Designing a minibinder against a Sphingomonadaceae general stress protein

The site on this target, an FMN-binding split barrel domain-containing general stress protein from Sphingomonadaceae, posed a problem of mixed chemistry. Phenylalanines and prolines lay among charged side chains and loop backbone, so a binder had to cover nonpolar surface while accommodating polar groups otherwise satisfied by water.

Target sequence: MADSANRDQELKQMFWKELASSPFMMIGLQGVEDSRTRPWTAQIDPADGEDKEDGGTIYFFGSKSDHLVQGLGTNNRAVATYVSKGHNIFAHVHGTLTPVNDRALVEKLWNPFIASWYKDGKDDPDLALLRFDTENADIWKSESGATLVAAALRMLGRDPGEDHQRANRAEVTV

The starting design was a 66-residue minibinder that met the site with two helices: GMSEAEYRKFAKQLSKDANEEVMKRLEREGITPDSDDAFSRFYELDYKFKRRAVANGGKPDPTMLD

All structures and binding effects described here were predicted by computation, and none was measured. Each step was made on, and compared with, the best design so far, called the parent sequence.

Step 1. With threonine in place of Asn19 and valine in place of Phe39, predicted binding improved. On the binder's first helix, position 19 shifted from target Asn111 to Pro112. On the second, Val39 kept target Phe24 and Phe113 but gave up Pro23. A compact side chain may have fitted better against those rings, though neither change was tested alone. Both were carried forward.

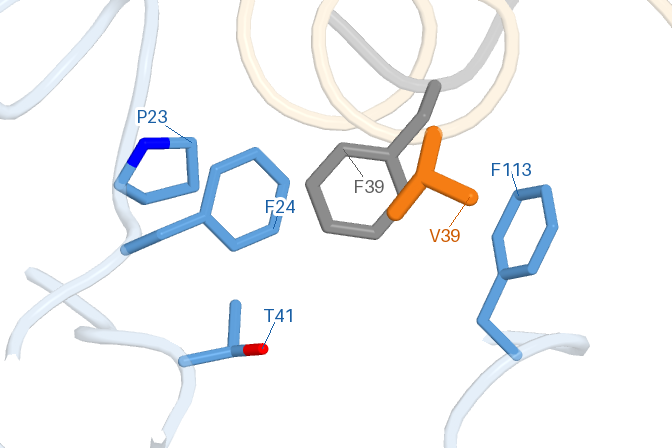
Valine (orange) in place of binder Phe39 (gray), with target Pro23, Phe24, Thr41 and Phe113 (blue). Only one of the repeated predictions is pictured each time, with dashes for its possible hydrogen bonds; the text follows the consensus of the predictions, so the two can differ.

Step 2. When aspartate was put in place of Ser15, the target was predicted to find the binder a far looser partner. The serine had hydrogen-bonded to the backbone of target Glu107 and Lys108, and the variant could not be placed reliably. A carboxylate cannot donate a hydrogen bond and was probably unwelcome beside backbone carbonyls. Ser15 stayed.

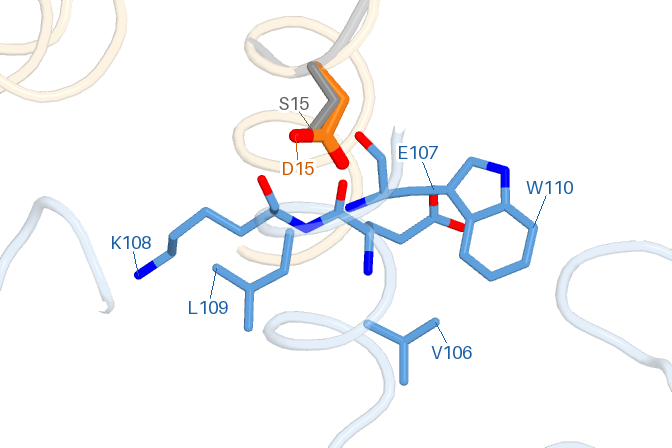
Aspartate in place of Ser15, overlaid on the parent's pose, with target Val106 through Trp110.

Step 3. Modelled engagement by the variant with alanine in place of Tyr43 and phenylalanine in place of Arg51 waned sharply. Tyr43 had rested against target Pro23, Thr41 and Asn111, hydrogen-bonding to the last. Arg51 had bonded to the backbone of target Pro46 and Asp48 and paired with Glu50. No dependable binding arrangement emerged, plausibly because two anchors went at once, and the pair was discarded.

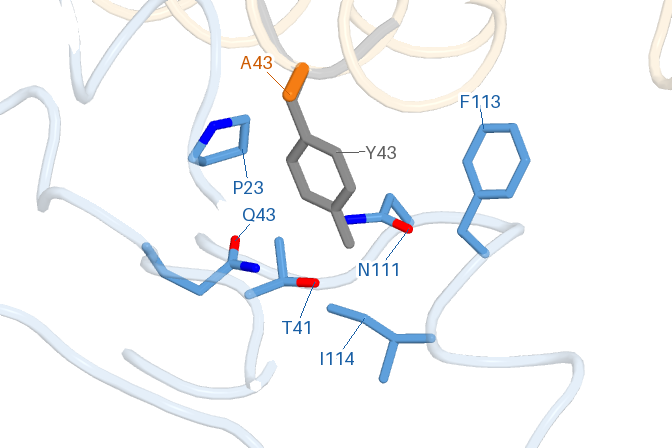
Alanine in place of Tyr43, overlaid on the parent's pose, with target Pro23, Thr41, Gln43 and Asn111.

Step 4. Asparagine was tried in place of Arg51; binding dropped steeply, per the model. Asn51 still bonded to the backbone of target Pro46, but lost the Asp48 bond, the Glu50 salt bridge and the packing. This acidic loop seemed to favor a long, positive side chain, and arginine remained.

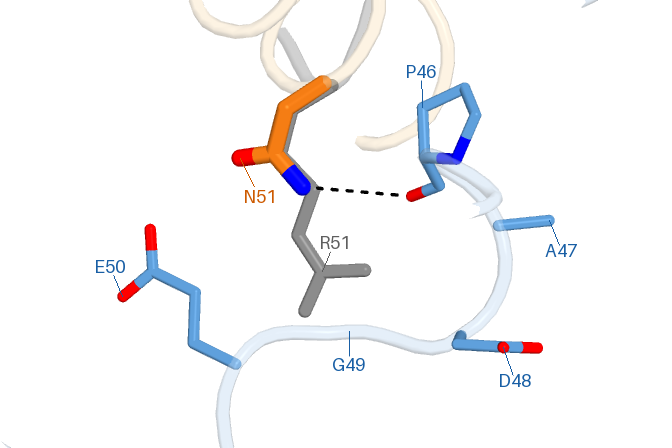
Asparagine in place of Arg51, with target Pro46 through Glu50.

Step 5. With arginine in place of Lys12, predicted binding was essentially unchanged. Arg12 kept the contact with target Glu107 and added a salt bridge to it, but also approached target Lys122. Attraction and repulsion may have cancelled, and the parent sequence stood.

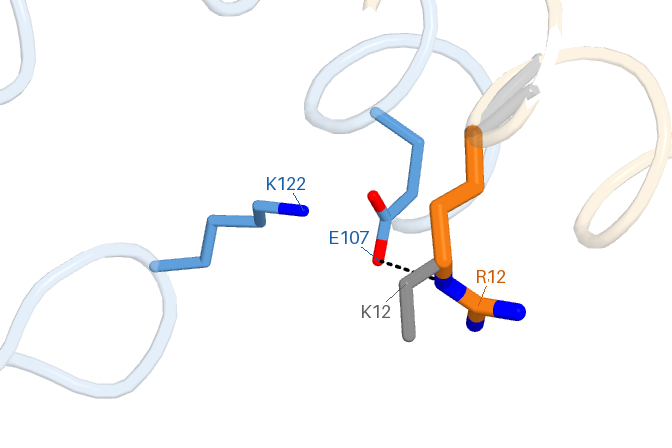
Arginine in place of Lys12, with target Glu107 and Lys122.

Step 6. Given arginine in place of Val39 and serine in place of Glu44, the binder was predicted to be a much looser partner. Position 39 still met target Phe24 and Phe113, and position 44 target Ser21. However, binder Tyr43 lost its hydrogen bond to target Asn111, and binder Arg51 its bonds to Asp48 and Glu50. A long, charged residue against the rings may have displaced the helix, although the serine could have contributed. Neither was kept.

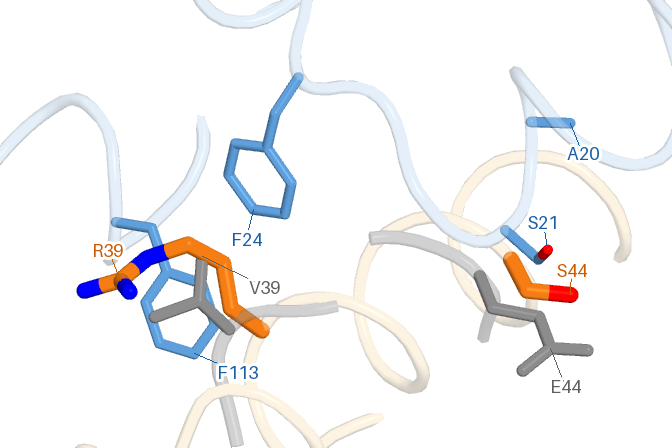
Arginine and serine in place of Val39 and Glu44, with target Ala20, Ser21, Phe24 and Phe113.

Step 7. Computed engagement by the variant with asparagine in place of Tyr43 and threonine in place of Glu44 waned. Asn43 touched only target Pro23, giving up Thr41 and Asn111, while Thr44 gained a hydrogen bond to the backbone of target Ser21. That bond apparently could not repay the loss of the tyrosine's ring and hydroxyl, and both changes were dropped.

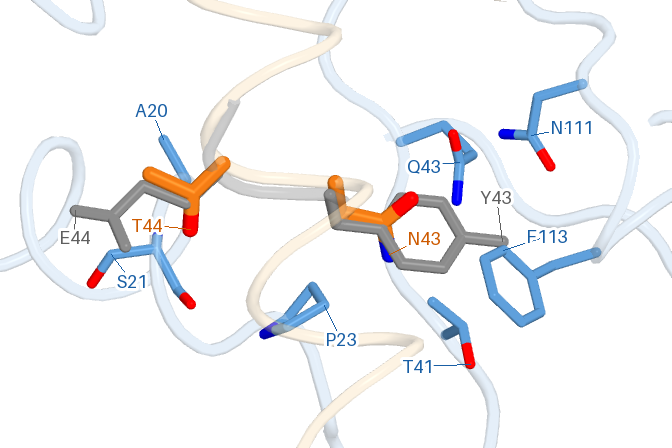
Asparagine and threonine in place of Tyr43 and Glu44, with target Ser21, Pro23, Thr41 and Asn111.

Step 8. Leucine was tried in place of Tyr47; binding rose in the model. Leucine covered the same target residues, Ala20, Ile44 and Pro46, and probably suited this aliphatic patch better than a bulky phenol. Binder Arg51 lost both hydrogen bonds to the target backbone, suggesting that these were dispensable. Leu47 joined the parent sequence.

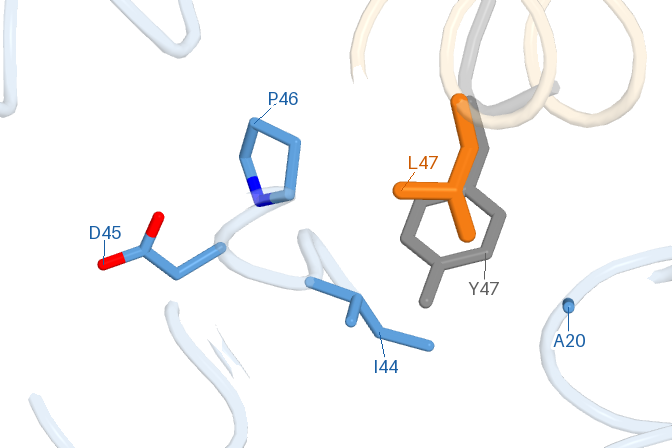
Leucine in place of Tyr47, with target Ala20, Ile44, Asp45 and Pro46.

Step 9. With glutamate in place of Met23 and isoleucine in place of Val39, predicted binding stayed about level. Position 23 only grazed target Pro112 before and after, and isoleucine met target Phe24 and Phe113 as valine had. Its extra carbon brought no new partner, and neither change was adopted.

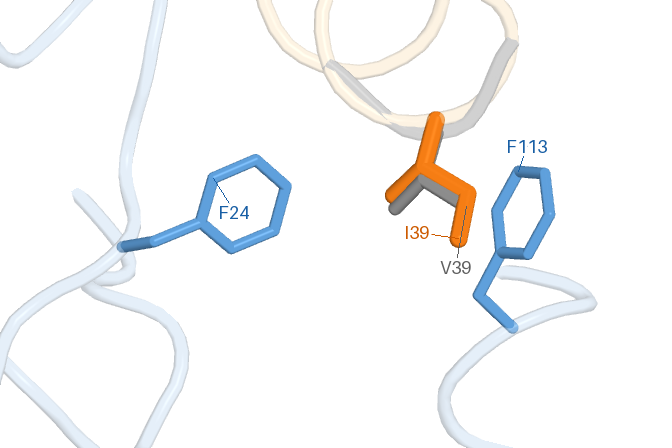
Isoleucine in place of Val39, with target Phe24 and Phe113.

Step 10. When threonine was put in place of Val39, the target was expected to find an essentially unchanged partner. Threonine has nearly the shape of valine and kept the contacts with target Phe24 and Phe113. Compact, branched shape therefore seemed to matter more here than strict hydrophobicity. Valine was retained.

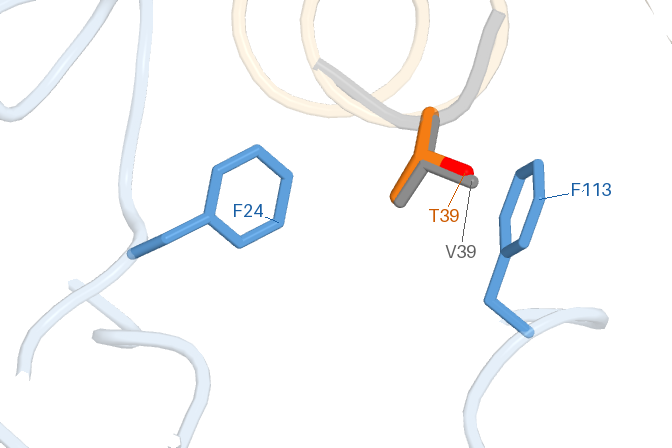
Threonine in place of Val39, with target Phe24 and Phe113.

Step 11. Modelled engagement by the variant with phenylalanine in place of Ser40 persisted about unchanged. Serine had touched only target Phe24, whereas the ring also reached Ser22, Pro23 and Lys85. The contacts did not explain why this broader coverage earned nothing. Ser40 stayed.

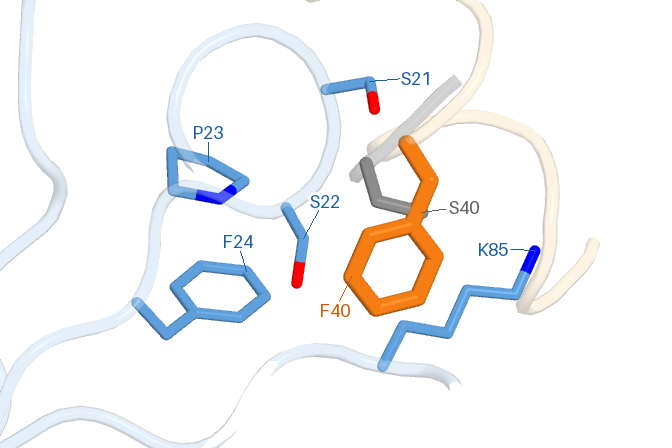
Phenylalanine in place of Ser40, with target Ser21 through Phe24 and Lys85.

Step 12. Isoleucine was tried in place of Ala11; predicted binding dropped. Both residues lay against target Glu107 and Lys108, but binder Tyr7 now lost its packing against Lys108, and binder Arg8 against Ala104. The larger side chain probably wedged the first helix away from the target's helix, and alanine was kept.

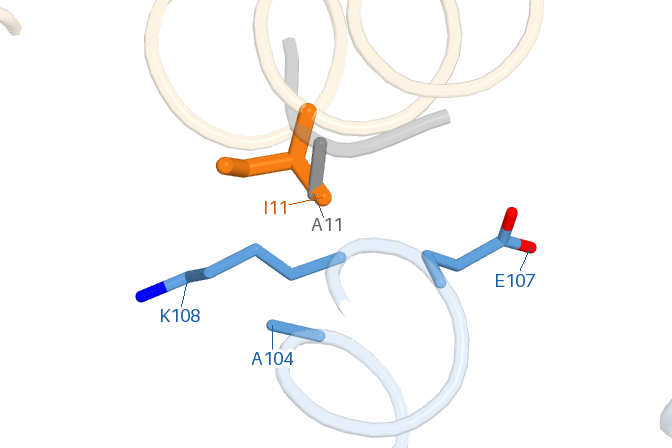
Isoleucine in place of Ala11, with target Ala104, Glu107 and Lys108.

Step 13. With tyrosine in place of Ala38 and leucine in place of Val54, computed binding improved. Ala38 had made no consistent contact, whereas tyrosine reached target Phe113. Val54 had only brushed target Pro46 and Ala47, whereas leucine settled against both. Added packing toward either end of the second helix could explain the gain, and the two changes entered the parent sequence together.

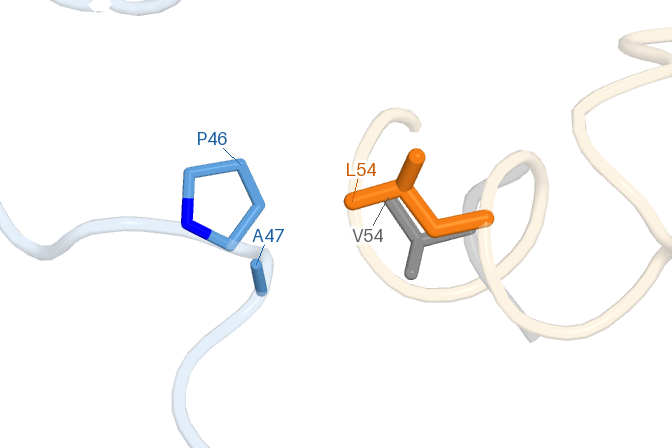
Leucine in place of Val54, with target Pro46 and Ala47.

Step 14. Given tyrosine in place of Arg51 and glutamate in place of Leu54, the binder was predicted to be a looser partner. Tyr51 exchanged the salt bridge with target Glu50 for a backbone bond to Gly49, while Glu54 kept its packing and paired with target Lys108. Binder Ser15 lost its bond to that lysine's backbone, and binder Leu47 left target Pro46. The new polar contacts apparently fell short of the losses, and the pair was rejected.

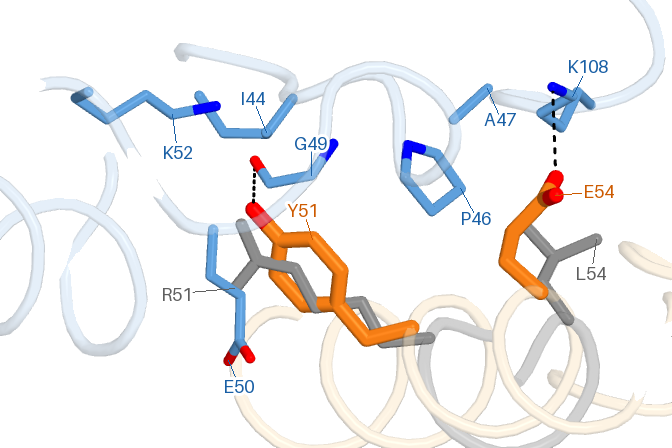
Tyrosine and glutamate in place of Arg51 and Leu54, with target Pro46, Ala47, Gly49, Glu50 and Lys108.

Step 15. Predicted engagement by the variant with phenylalanine in place of both Leu14 and Leu54 waned greatly. Position 14 lost its marginal contact with target Lys108, and Phe54 held target Ala47 but not Pro46. Binder Ala11 and Ser15 also let go of Lys108, and binder Ser40 of target Phe24. One or both rings may have disturbed the seating of the helices, and the leucines remained.

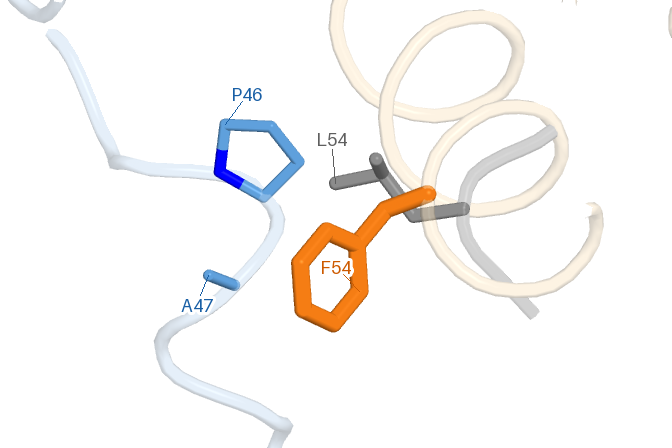
Phenylalanine in place of Leu54, with target Pro46 and Ala47.

Step 16. Glutamine was tried in place of Lys12, with leucine in place of Phe42; modelled binding held about steady. Gln12 still met target Glu107, and Leu42 still covered target Asn111, Pro112 and Phe113. Binder Tyr43 gained hydrogen bonds to target Thr41 and Gln43, perhaps offsetting packing lost by binder Tyr38 and Ser40. The parent sequence stood.

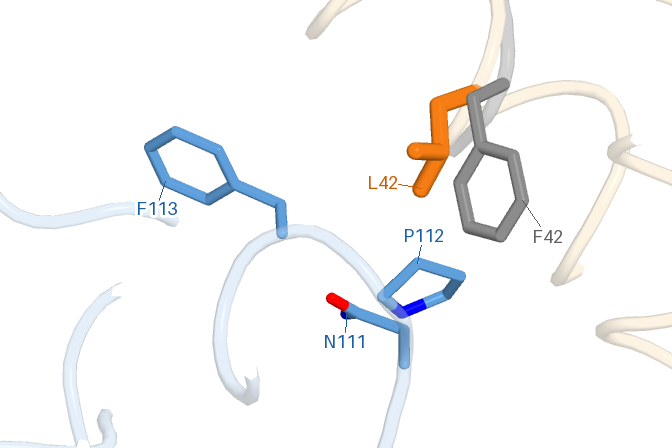
Leucine in place of Phe42, with target Asn111, Pro112 and Phe113.

Step 17. With alanine in place of Tyr38 and proline in place of Leu47, predicted binding weakened severely. The original side chains had covered target Phe113 and the patch of Ala20, Ile44 and Pro46, and the variant found no convincing position. Proline probably distorted the second helix, since earlier parents had tolerated Ala38. Both changes were discarded.

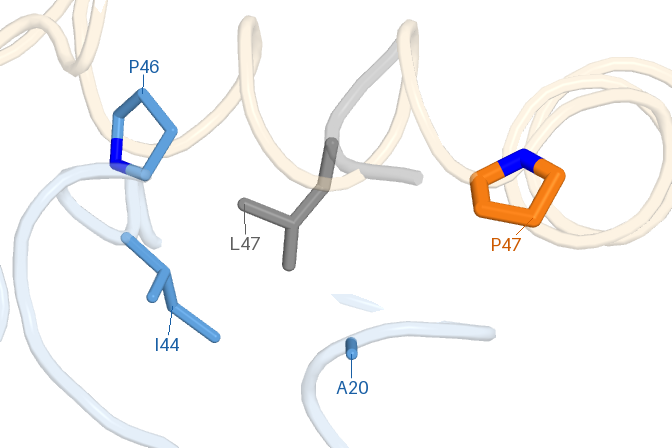
Proline in place of Leu47, overlaid on the parent's pose, with target Ala20, Ile44 and Pro46.

Step 18. When glutamate alone was put in place of Met23, the target was predicted to find much the same partner. Either side chain merely skimmed target Pro112, so the charge could presumably remain in water at the rim. Methionine stayed.

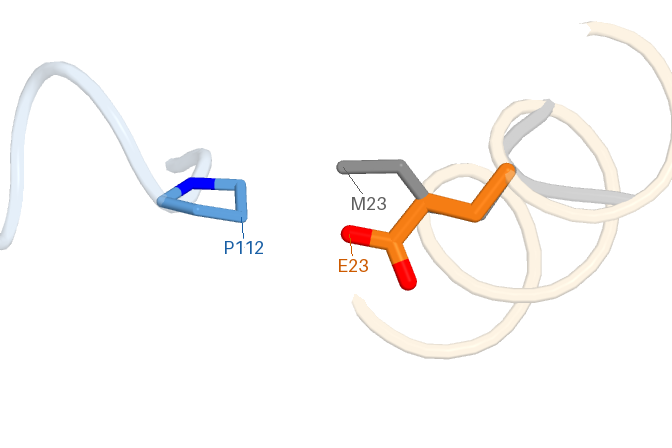
Glutamate in place of Met23, with target Pro112.

Step 19. Computed engagement by the variant with phenylalanine in place of Met23 and isoleucine in place of Asp37 waned sharply. Phe23 made fuller contact with target Pro112, while position 37, in a binder loop, still scarcely reached target Lys85. These contacts did not account for the decline, and neither change was kept.

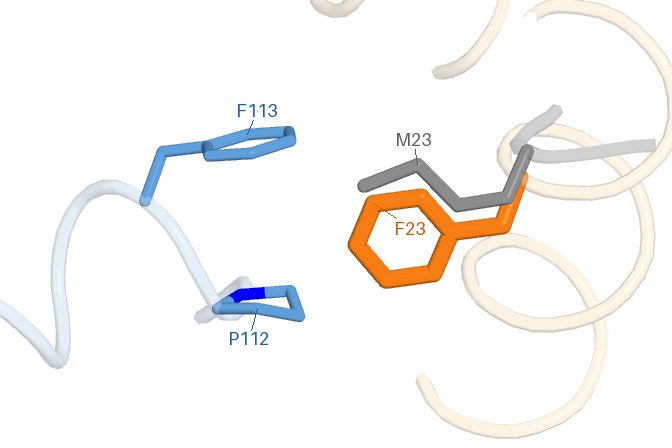
Phenylalanine in place of Met23, with target Pro112 and Phe113.

The best design came from step 13, carried Thr19, Tyr38, Val39, Leu47 and Leu54, and was predicted to bind far better than the starting design: GMSEAEYRKFAKQLSKDATEEVMKRLEREGITPDSDDYVSRFYELDLKFKRRALANGGKPDPTMLD

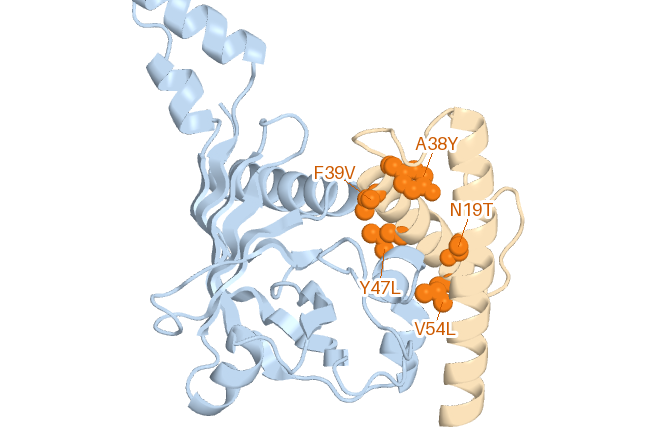
The final complex, with the target pale blue, the binder pale orange and side chains that differ from the start as orange spheres.

On the binder's first helix, the predictions favored small residues facing target Glu107 and Lys108: alanine at 11 for close approach and serine at 15 for hydrogen bonds to the backbone. On the second, they favored a compact, branched residue at 39 against target Phe24 and Phe113, phenylalanine or leucine at 42, and tyrosine at 43 reaching target Asn111. Farther along, they preferred leucine at 47 on the aliphatic patch and arginine at 51 beside target Glu50. Binder Tyr38 and Leu54 were favored as a pair, and Thr19 was introduced only alongside Val39.

The predictions disfavored bulk at binder position 11, a carboxylate at 15 and the loss of Arg51. Variants that shortened Tyr43, or carried arginine at 39, proline at 47, phenylalanines at 14 and 54, or Phe23 with Ile37, also fared poorly, though each involved two changes. Extra contacts at 12 and 40 brought no predicted benefit, so the site appeared to reward side chains that fitted without disturbing the existing anchors.